Client: The target is a calcineurin-like phosphoesterase domain-containing protein from Roseobacteraceae, with this sequence: MKTWLIGCAHFGHWGIYKFTRDNGERLRPYADNPEDGDAYLMQRWQETIAPDDKVYVMGDVCISKKSLQLLEGLNGRLTLIKGNHDRFKLRDYLPYFDDILAEKEVAGCILSHRPIHPGSLPRHCFGNIHAHTHDRFVMMETAHGSVRDPRYFNTCVEVCDFRPVLLQTATNELARLNPKPPEKD

The starting nanobody, numbered sequentially like the target, is: QVQLVESGGGLVQAGGSLRLSCAASESFSSIAAMGWFRQAPGPEREFVATITLRLNLTYYRNSVKGRFTISRDNAKNTVYLQMNNMKPEDTAVYYCAAIAPSTLGSSNRFAYWGQGTQVTVSS

In silico complex, binder last:
């Protein structure tokens, strides 16, 4: 059994196929519409995730209520980390999700849909696993300019090769980049 | 609650074809999805193909895409796996599985499994 992360699938979303990155390339270059684009993501989901695997769906999963039906038959035991665009009634999600959470602490990391403000990050966590920002990253200022903030791991499909990412990959990366000092006795 | 019975396994030569059947004890209106999984000698059971019964959406493991086809017959409550251009690496025990709503949680998982049927591809 493995545990996976997938952020901002945006099933049923027409507009996302017209959005572009800062360099002018399309945000979702593999399709022009949700019929084709949803099928592409769902195929990558099914070939990556086994039926008994656990999945943290990092929010913004279905943009239209009708698109919730697409979750039927997808592999994995699903938990929703609720985003601001997951706005249907809670009962509309319950047929598809084992649990629905605002945030979750797992393996020394905090999972949330949006990046958590640096001042609010739990001190005991290595960092924040998030979605929401699509192709953009949380940045911090250093003496050598603006760089990716090492306390944040972006799970949006746009930066994860349009497929789920192993939880262990994200937690190992955050732990490596943000080591904790040993506790005193 | 849902019983599944596979049939159609056997021995086939490489490049040949075989069709698996899976009959469900429940009407398809009460089943969300059905699928085929296989276990070769080795540690893990792997996904082969699934079909959603309300929307008729089909999904395939990359290694079988274009060679295998999942289909259904609503009147017989039966799902089929047509396996063409078979290869020795397709040798496995094939299991039928189903997702059905339950009162124990609204999870979207394959909770009901058949006994399995052996498929052997000879060179």
């Amino acid at each position: 059994m493995k545990t996976w992360l997938i952020g901002c699938a945006h099933f049923g979303h027409w507009g996302i196929y017209k959005f572009t990155r800062d360099n002018g390339e399309r945000l979702r270059p593999y399709a022009d519409n949700p019929e084709d684009g949803d099928a592409y993501l769902m195929q990558r989901w099914q070939e990556t995730i086994a039926p008994d695997d656990k999945v943290y769906v990092m929010g913004d999963v279905c943009i239209s209520k009708k698109s919730l039906q697409l979750l039927e038959g997808l592999n994995g035991r699903l938990t929703l980390i609720k985003g601001n665009h997951d706005r249907f009634k809670l009962r509309d999600y319950l047929p598809y999700f084992d649990d629905i959470l605002a945030e979750k602490e797992v393996a020394g990391c905090i999972l949330s849909h949006r990046p958590i403000h640096p001042g609010s990050l739990p001190r005991h966590c290595f960092g924040n696993i998030h979605a929401h920002t699509h192709d953009r990253f949380v940045m911090m200022e250093t003496a050598h300019g603006s760089v990716r903030d090492p306390r944040y791991f972006n799970t949006c499909v746009e930066v994860c090769d349009f497929r789920p990412v192993l939880l262990q990959t994200a937690t190992n990366e955050l732990a490596r980049l943000n080591p904790k000092p040993p506790e005193k006795d | 609650q849902v019983q599944l019975v596979e049939s159609g396994g056997g021995l086939v030569q490489a490049g040949g074809s075989l069709r698996l059947s899976c009959a469900a004890s429940e009407s398809f209106s009460s089943i969300a999805a059905m699928g085929w999984f296989r276990q070769a000698p080795g540690p893990e059971r792997e996904f082969v193909a699934t079909i959603t019964l309300r929307l008729n959406l089909t999904y395939y493991r990359n290694s079988v895409k274009g060679r295998f086809t999942i289909s259904r017959d609503n009147a017989k409550n039966t799902v089929y796996l047509q396996m063409n251009n078979m290869k020795p690496e397709d040798t496995a025990v094939y299991y039928c599985a189903a997702i059905a709503p339950s009162t124990l949680g609204s999870s979207n998982r394959f909770a009901y499994w058949g006994q399995g049927t052996q498929v052997t591809v000879s060179s």

Consultant: Every structure and binding effect discussed here is a computed prediction, and none is measured.

Client: The first trial pairs the binder swaps A32->P in CDR1 and Y59->F in CDR2. What happens?

Consultant: Predicted binding is improved, and both swaps carry forward. P32 rests against target E72 as alanine does, and F59 keeps the tyrosine's contacts with M42 and Q46 on a target helix. Binder N108 loses a hydrogen bond to the target's G73 backbone. Proline may stiffen the loop and phenylalanine may suit the greasy methionine, but this trial cannot separate the two.

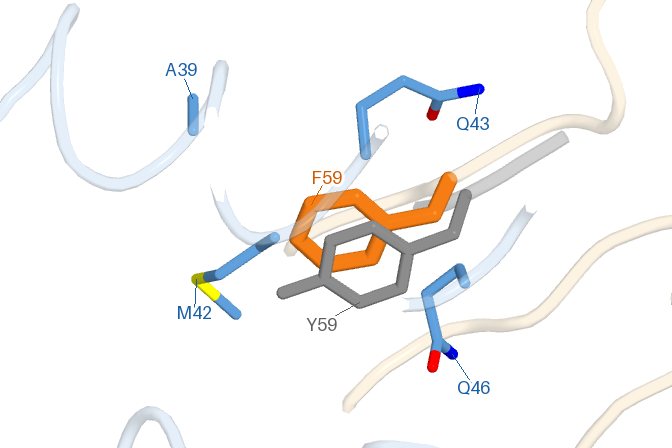
Y59->F beside target M42, Q43 and Q46, with the old side chain gray, the new one orange and target residues blue. Each close-up shows one of several predicted models, with close polar atoms joined by dashes; the description keeps to bonds found in a majority of the models.

Client: What about T50->Q in CDR2?

Consultant: It gives a predicted loss against the best design so far. Glutamine keeps threonine's hydrogen bond to target Q46 and adds one to the G73 backbone, but binder S107 and R109 lose their polar links to target D98. The longer side chain may disturb how CDR3 sits, so T50 stays.

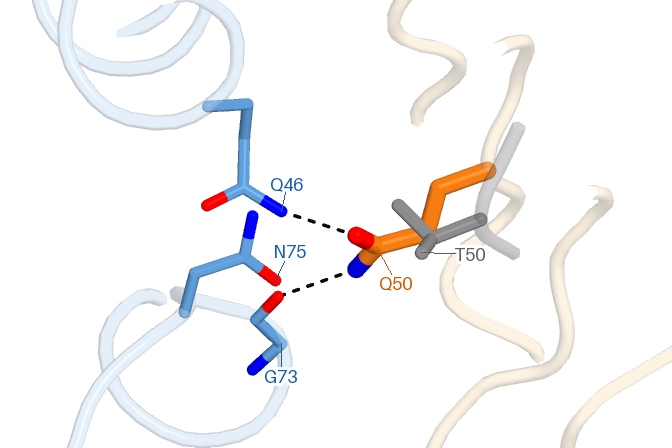
T50->Q with target Q46, G73 and N75.

Client: And P101->R in CDR3?

Consultant: Predicted binding is unchanged. Proline has no lasting target contact, whereas arginine forms a salt bridge with target E72, and binder N108 regains its bond to G73. The links to target D98 disappear here too, so gains and losses may cancel. P101 is kept.

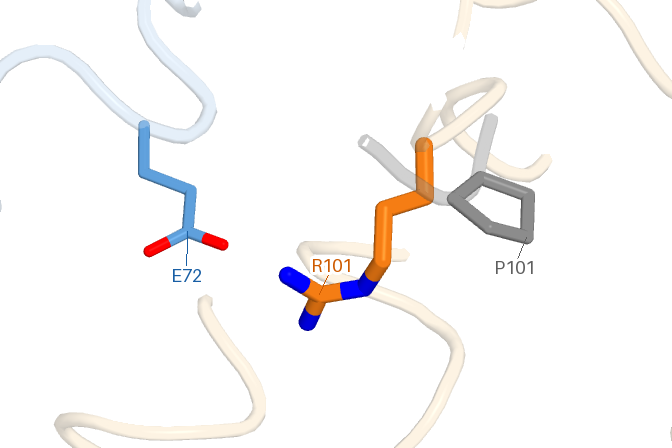
P101->R with target E72.

Client: How does N108->K, also in CDR3, fare?

Consultant: About the same in predicted binding, so N108 stays. Asparagine hydrogen-bonds to the target's L71 backbone and touches Y96, while lysine lies against E72 instead. The asparagine's contacts appear to be replaceable.

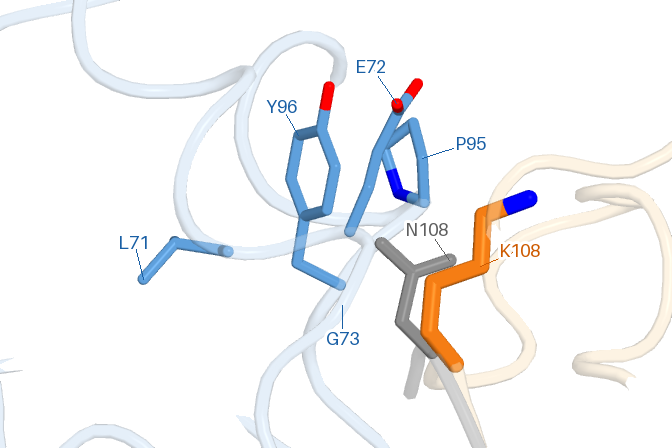
N108->K among target L71, E72, G73, P95 and Y96.

Client: What does L104->Q do in the same loop?

Consultant: It leaves predicted binding unchanged and is not adopted. Leucine makes hydrophobic contact with target L94 and P95, and the polar glutamine finds no stable partner. That patch apparently contributes little.

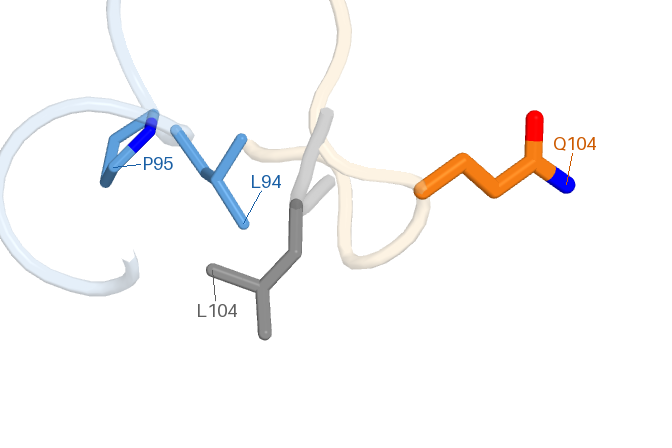
L104->Q near target L94 and P95.

Client: Next is F110->Y, toward the end of CDR3.

Consultant: Predicted binding is stronger, making this the best design so far. Phenylalanine only grazes target G73 and N75, whereas tyrosine settles against P51 in a target loop. Binder S107 also gains contact with target R77. Aromatic rings often sit well against proline, though the benefit could equally come from a small adjustment of CDR3.

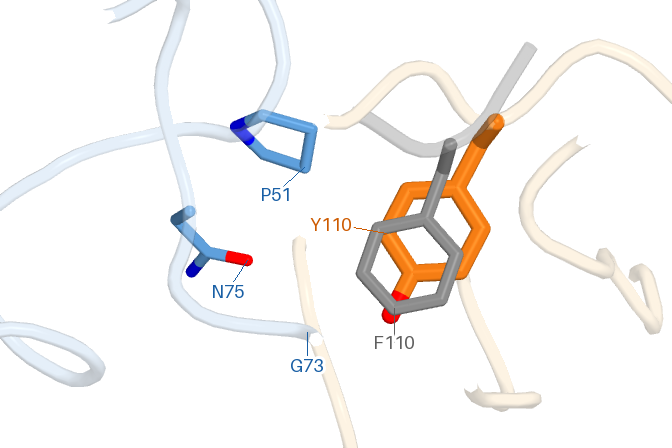
F110->Y with target P51, G73 and N75.

Client: What follows from A33->Q in CDR1?

Consultant: A large predicted loss, so A33 stays. Alanine just brushes target G73, while glutamine presses against it and hydrogen-bonds to its backbone. Although binder S106 gains a backbone bond to target D98, binder I99 loses G73 and S102 loses P95. The likely explanation is crowding: a long side chain here seems to displace CDR3.

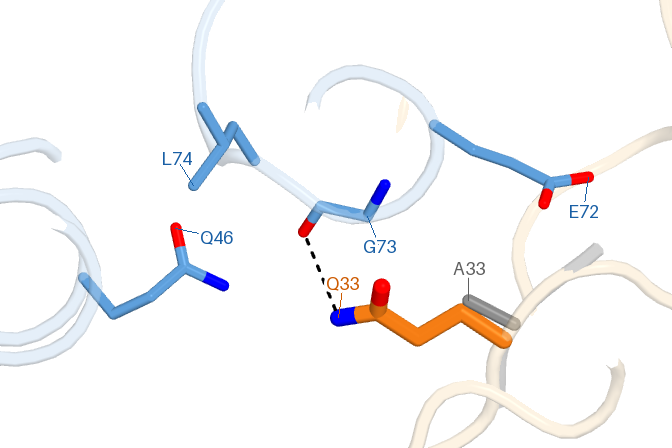
A33->Q beside target Q46, E72, G73 and L74.

Client: How about L55->T in CDR2?

Consultant: Predicted binding is reduced, and the leucine is retained. It spans Q69 and L70 on a target helix, while the shorter, more polar threonine reaches only Q69. Binder N62 gains contact with target E47, but S106 and S107 lose hydrogen bonds to the backbones of target F97 and L78. Threonine may offer too little surface here.

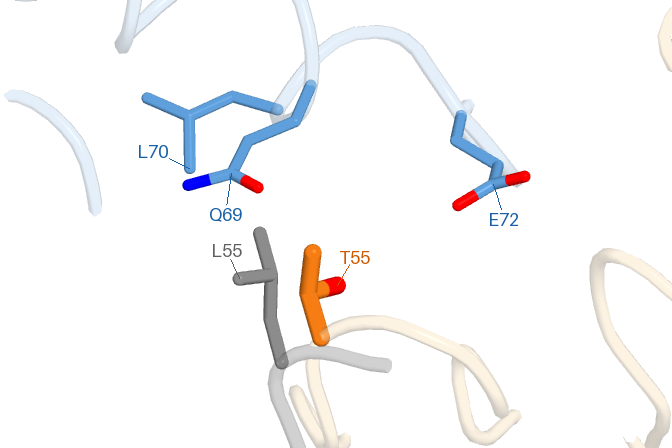
L55->T with target Q69, L70 and E72.

Client: This trial combines F59->Y in CDR2 with T103->S in CDR3. What is the result?

Consultant: Predicted binding is weaker, and neither swap is kept. Tyrosine meets target M42 and Q46 just as phenylalanine does, and position 103 merely trades a glancing contact with target L94 for one with P95. Elsewhere, binder N62 loses its hydrogen bond to target E47, and S107 comes away from L78. Either swap could be responsible.

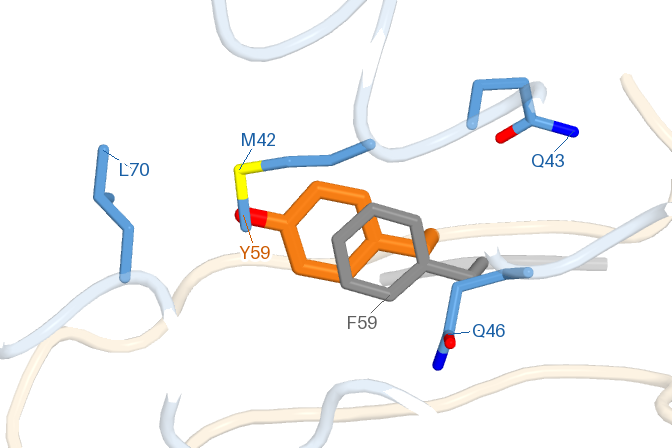
F59->Y with target M42, Q43, Q46 and L70.

Client: What about R54->N in CDR2?

Consultant: The outcome is a predicted loss, so R54 stays. Its salt bridge with target E72 becomes a hydrogen bond from neutral asparagine, and binder S102 and L104 lose their hold on target P95 and L94. This suggests that the acidic E72 favors a long, positively charged partner at this position.

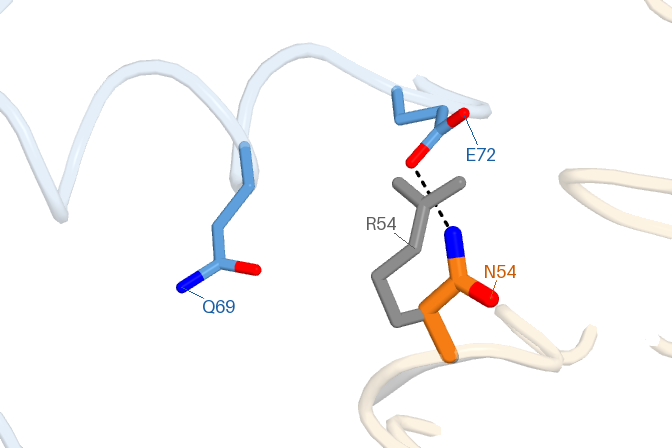
R54->N near target Q69 and E72.

Client: And R54->Q together with S107->V in CDR3?

Consultant: Predicted binding is reduced, and both are dropped. Glutamine gives up the salt bridge to target E72 without a lasting replacement. Serine touches target R77, L78 and F97 and hydrogen-bonds to L78 and D98, whereas valine, lacking a hydroxyl, holds only D98. Binder S106 also loses F97, and Y110 loses P51. Both swaps remove polar contacts, so the blame cannot be assigned.

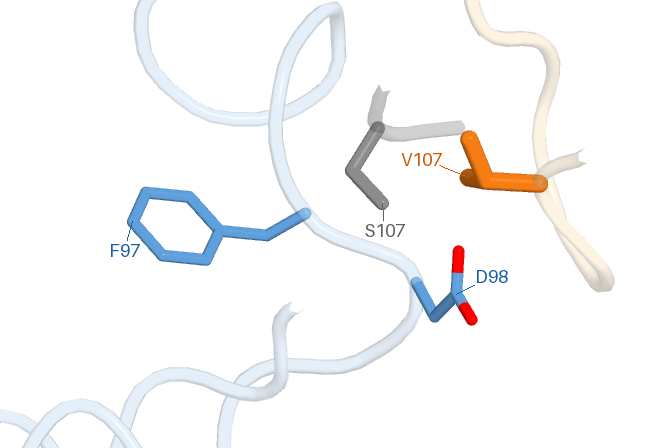
S107->V with target F97 and D98, the old binder overlaid on the new pose.

Client: What does P32->E do in CDR1?

Consultant: It weakens predicted binding, so P32 remains. Glutamate still touches target E72, but it sets one negative charge beside another, and repulsion is a plausible cause. Binder Y110 gains a hydrogen bond to the target's G73 backbone, while S102 and L104 come away from P95 and L94.

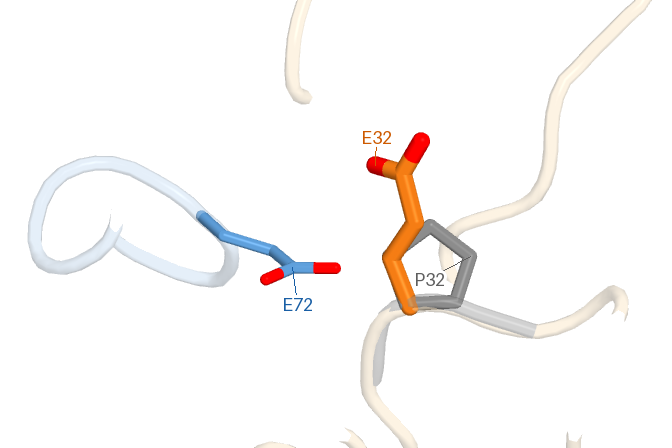
P32->E beside target E72.

Client: How does L55->W in CDR2 compare?

Consultant: Predicted binding is unchanged, and L55 stays. Tryptophan keeps target Q69, loses L70 and hydrogen-bonds to E72. Binder T50, L57 and R61 pick up contacts, while F59, Y60 and N62 lose theirs with target Q46, Q43 and E47. Unlike threonine, a large ring seems able to make up for losing L70.

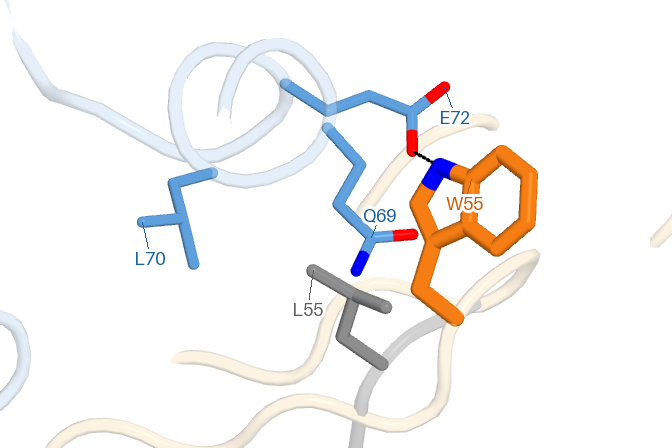
L55->W with target Q69, L70 and E72.

Client: What happens with Y110->L in CDR3?

Consultant: There is a large predicted gain, and this becomes the best design so far. Tyrosine lies against target P51, yet leucine has no persistent target contact. The whole pose shifts: binder A33 and T52 close onto target G73, and framework E44 forms a salt bridge with target K2, while N62 loses E47 and S102 loses P95. Removing the ring may let the nanobody seat differently, though leucine's own contacts do not explain the result.

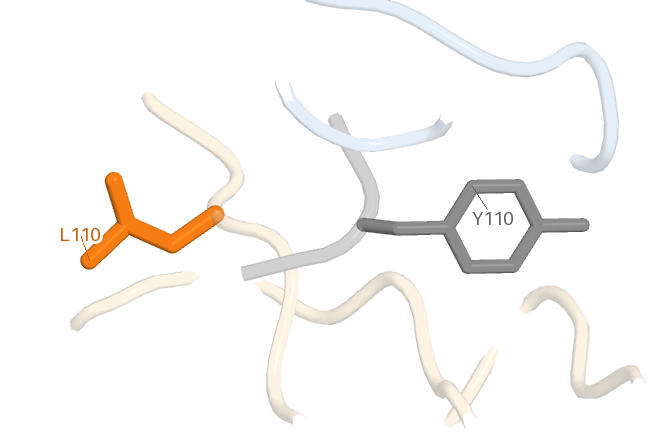
Y110->L, with the old binder overlaid on the new pose and no target residue close enough to draw.

Client: And N108->Q in CDR3 of that design?

Consultant: Predicted binding holds level, so N108 is kept. In this pose both amides only skim target D98, and the extra length finds nothing more to grip.

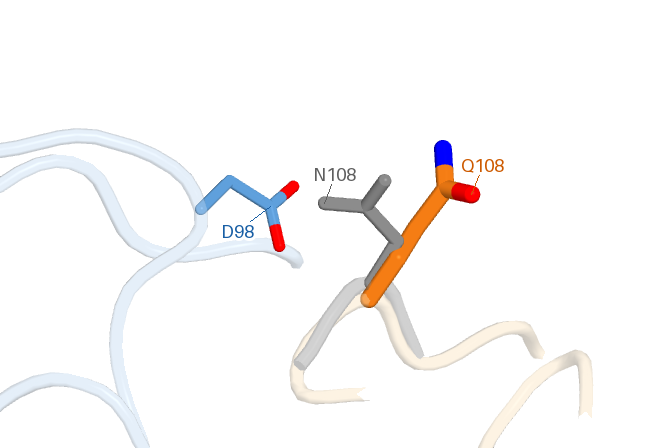
N108->Q near target D98.

Client: What about L55->T in CDR2 with A97->V at the base of CDR3?

Consultant: Together they give a predicted loss, and neither carries forward. Threonine again keeps target Q69 but loses L70. Valine firms up alanine's faint contact with target P51, and binder T50 gains a hydrogen bond to Q46. The result matches L55->T alone in the earlier pose, but valine's own effect is unknown.

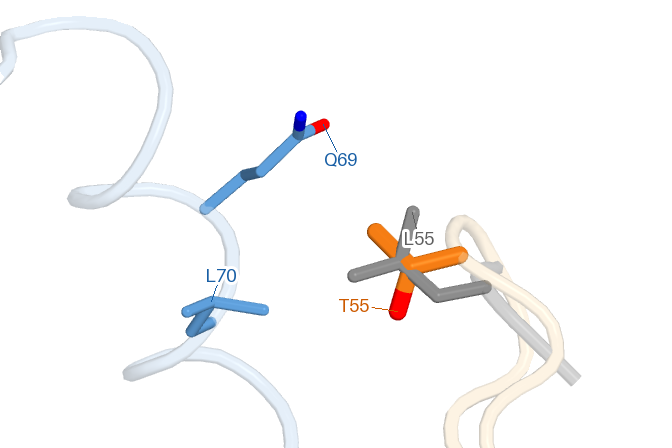
L55->T with target Q69 and L70.

Client: What does F59->Y in CDR2 do by itself?

Consultant: Predicted binding is much weaker, so F59 stays. Both rings lie against target M42, Q43 and Q46, but with tyrosine, binder L57 loses its contact with M42. The only chemical difference is a hydroxyl, which may be costly to bury or may nudge CDR2 away. This fits both earlier trials at position 59, and here the swap is isolated.

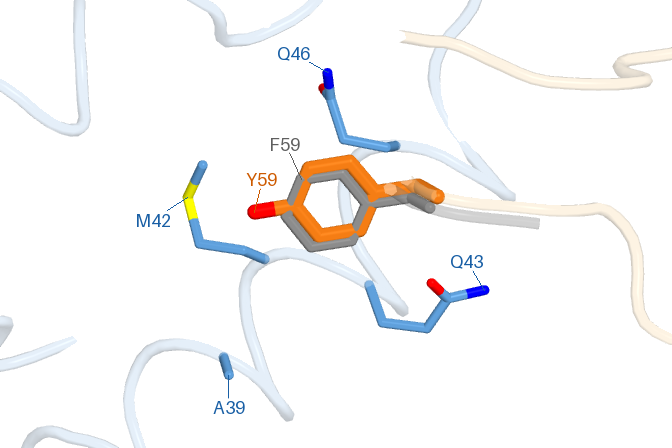
F59->Y with target A39, M42, Q43 and Q46.

Client: How do L55->R in CDR2 and R109->L in CDR3 fare together?

Consultant: Predicted binding is reduced, and neither is kept. R55 touches target Q69 but not L70. R109 hydrogen-bonds to the backbone of target L71, E72, L74 and G76, where a helix runs into a loop, while leucine cannot make those bonds and only grazes R77. Binder L57 also loses M42, though T50 gains a bond to Q46. A helix end offers carbonyl oxygens that suit arginine, so losing R109 is a plausible cause, but it is not isolated.

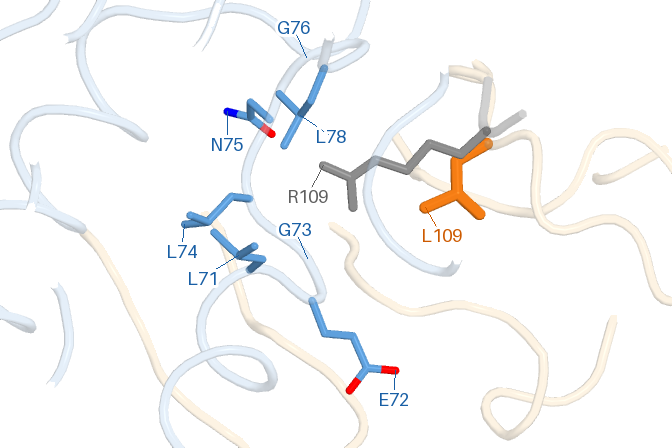
R109->L beside target L71 through G76 and L78.

Client: Which design is best overall?

Consultant: The one from the Y110->L trial, whose predicted binding is much stronger than the start's. Its net swaps are A32->P, Y59->F and F110->L, giving: QVQLVESGGGLVQAGGSLRLSCAASESFSSIPAMGWFRQAPGPEREFVATITLRLNLTFYRNSVKGRFTISRDNAKNTVYLQMNNMKPEDTAVYYCAAIAPSTLGSSNRLAYWGQGTQVTVSS

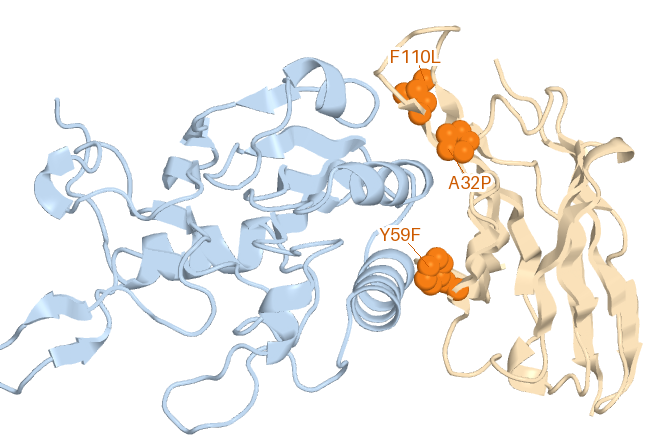
The final complex, with the target pale blue, the binder pale orange and side chains that differ from the start as orange spheres.

Client: So what does this target want from a binder?

Consultant: The predictions favor a hydroxyl-free aromatic ring at binder position 59, against target M42, Q43 and Q46, with L57 and framework F47 alongside. On the helix from target Q69 to G73, they favor positive R54 paired with E72, a sizable hydrophobic residue at 55, proline over glutamate at 32, and small A33 against G73. R109 binds the backbone at that helix's end in the model, though it is never swapped alone.

At position 110 they favor leucine over either aromatic ring. In the resulting pose, binder F37, I99, A111 and W113 surround target P51, and E44 pairs with target K2.

They disfavor glutamine at 33 or 50, asparagine at 54, threonine at 55, tyrosine at 59 and added negative charge beside target E72. Positions 101, 104 and 108 tolerate the swaps tried. An added hydrogen bond or salt bridge brings no predicted gain in several trials where contacts elsewhere are lost, so each swap is best judged across the whole interface.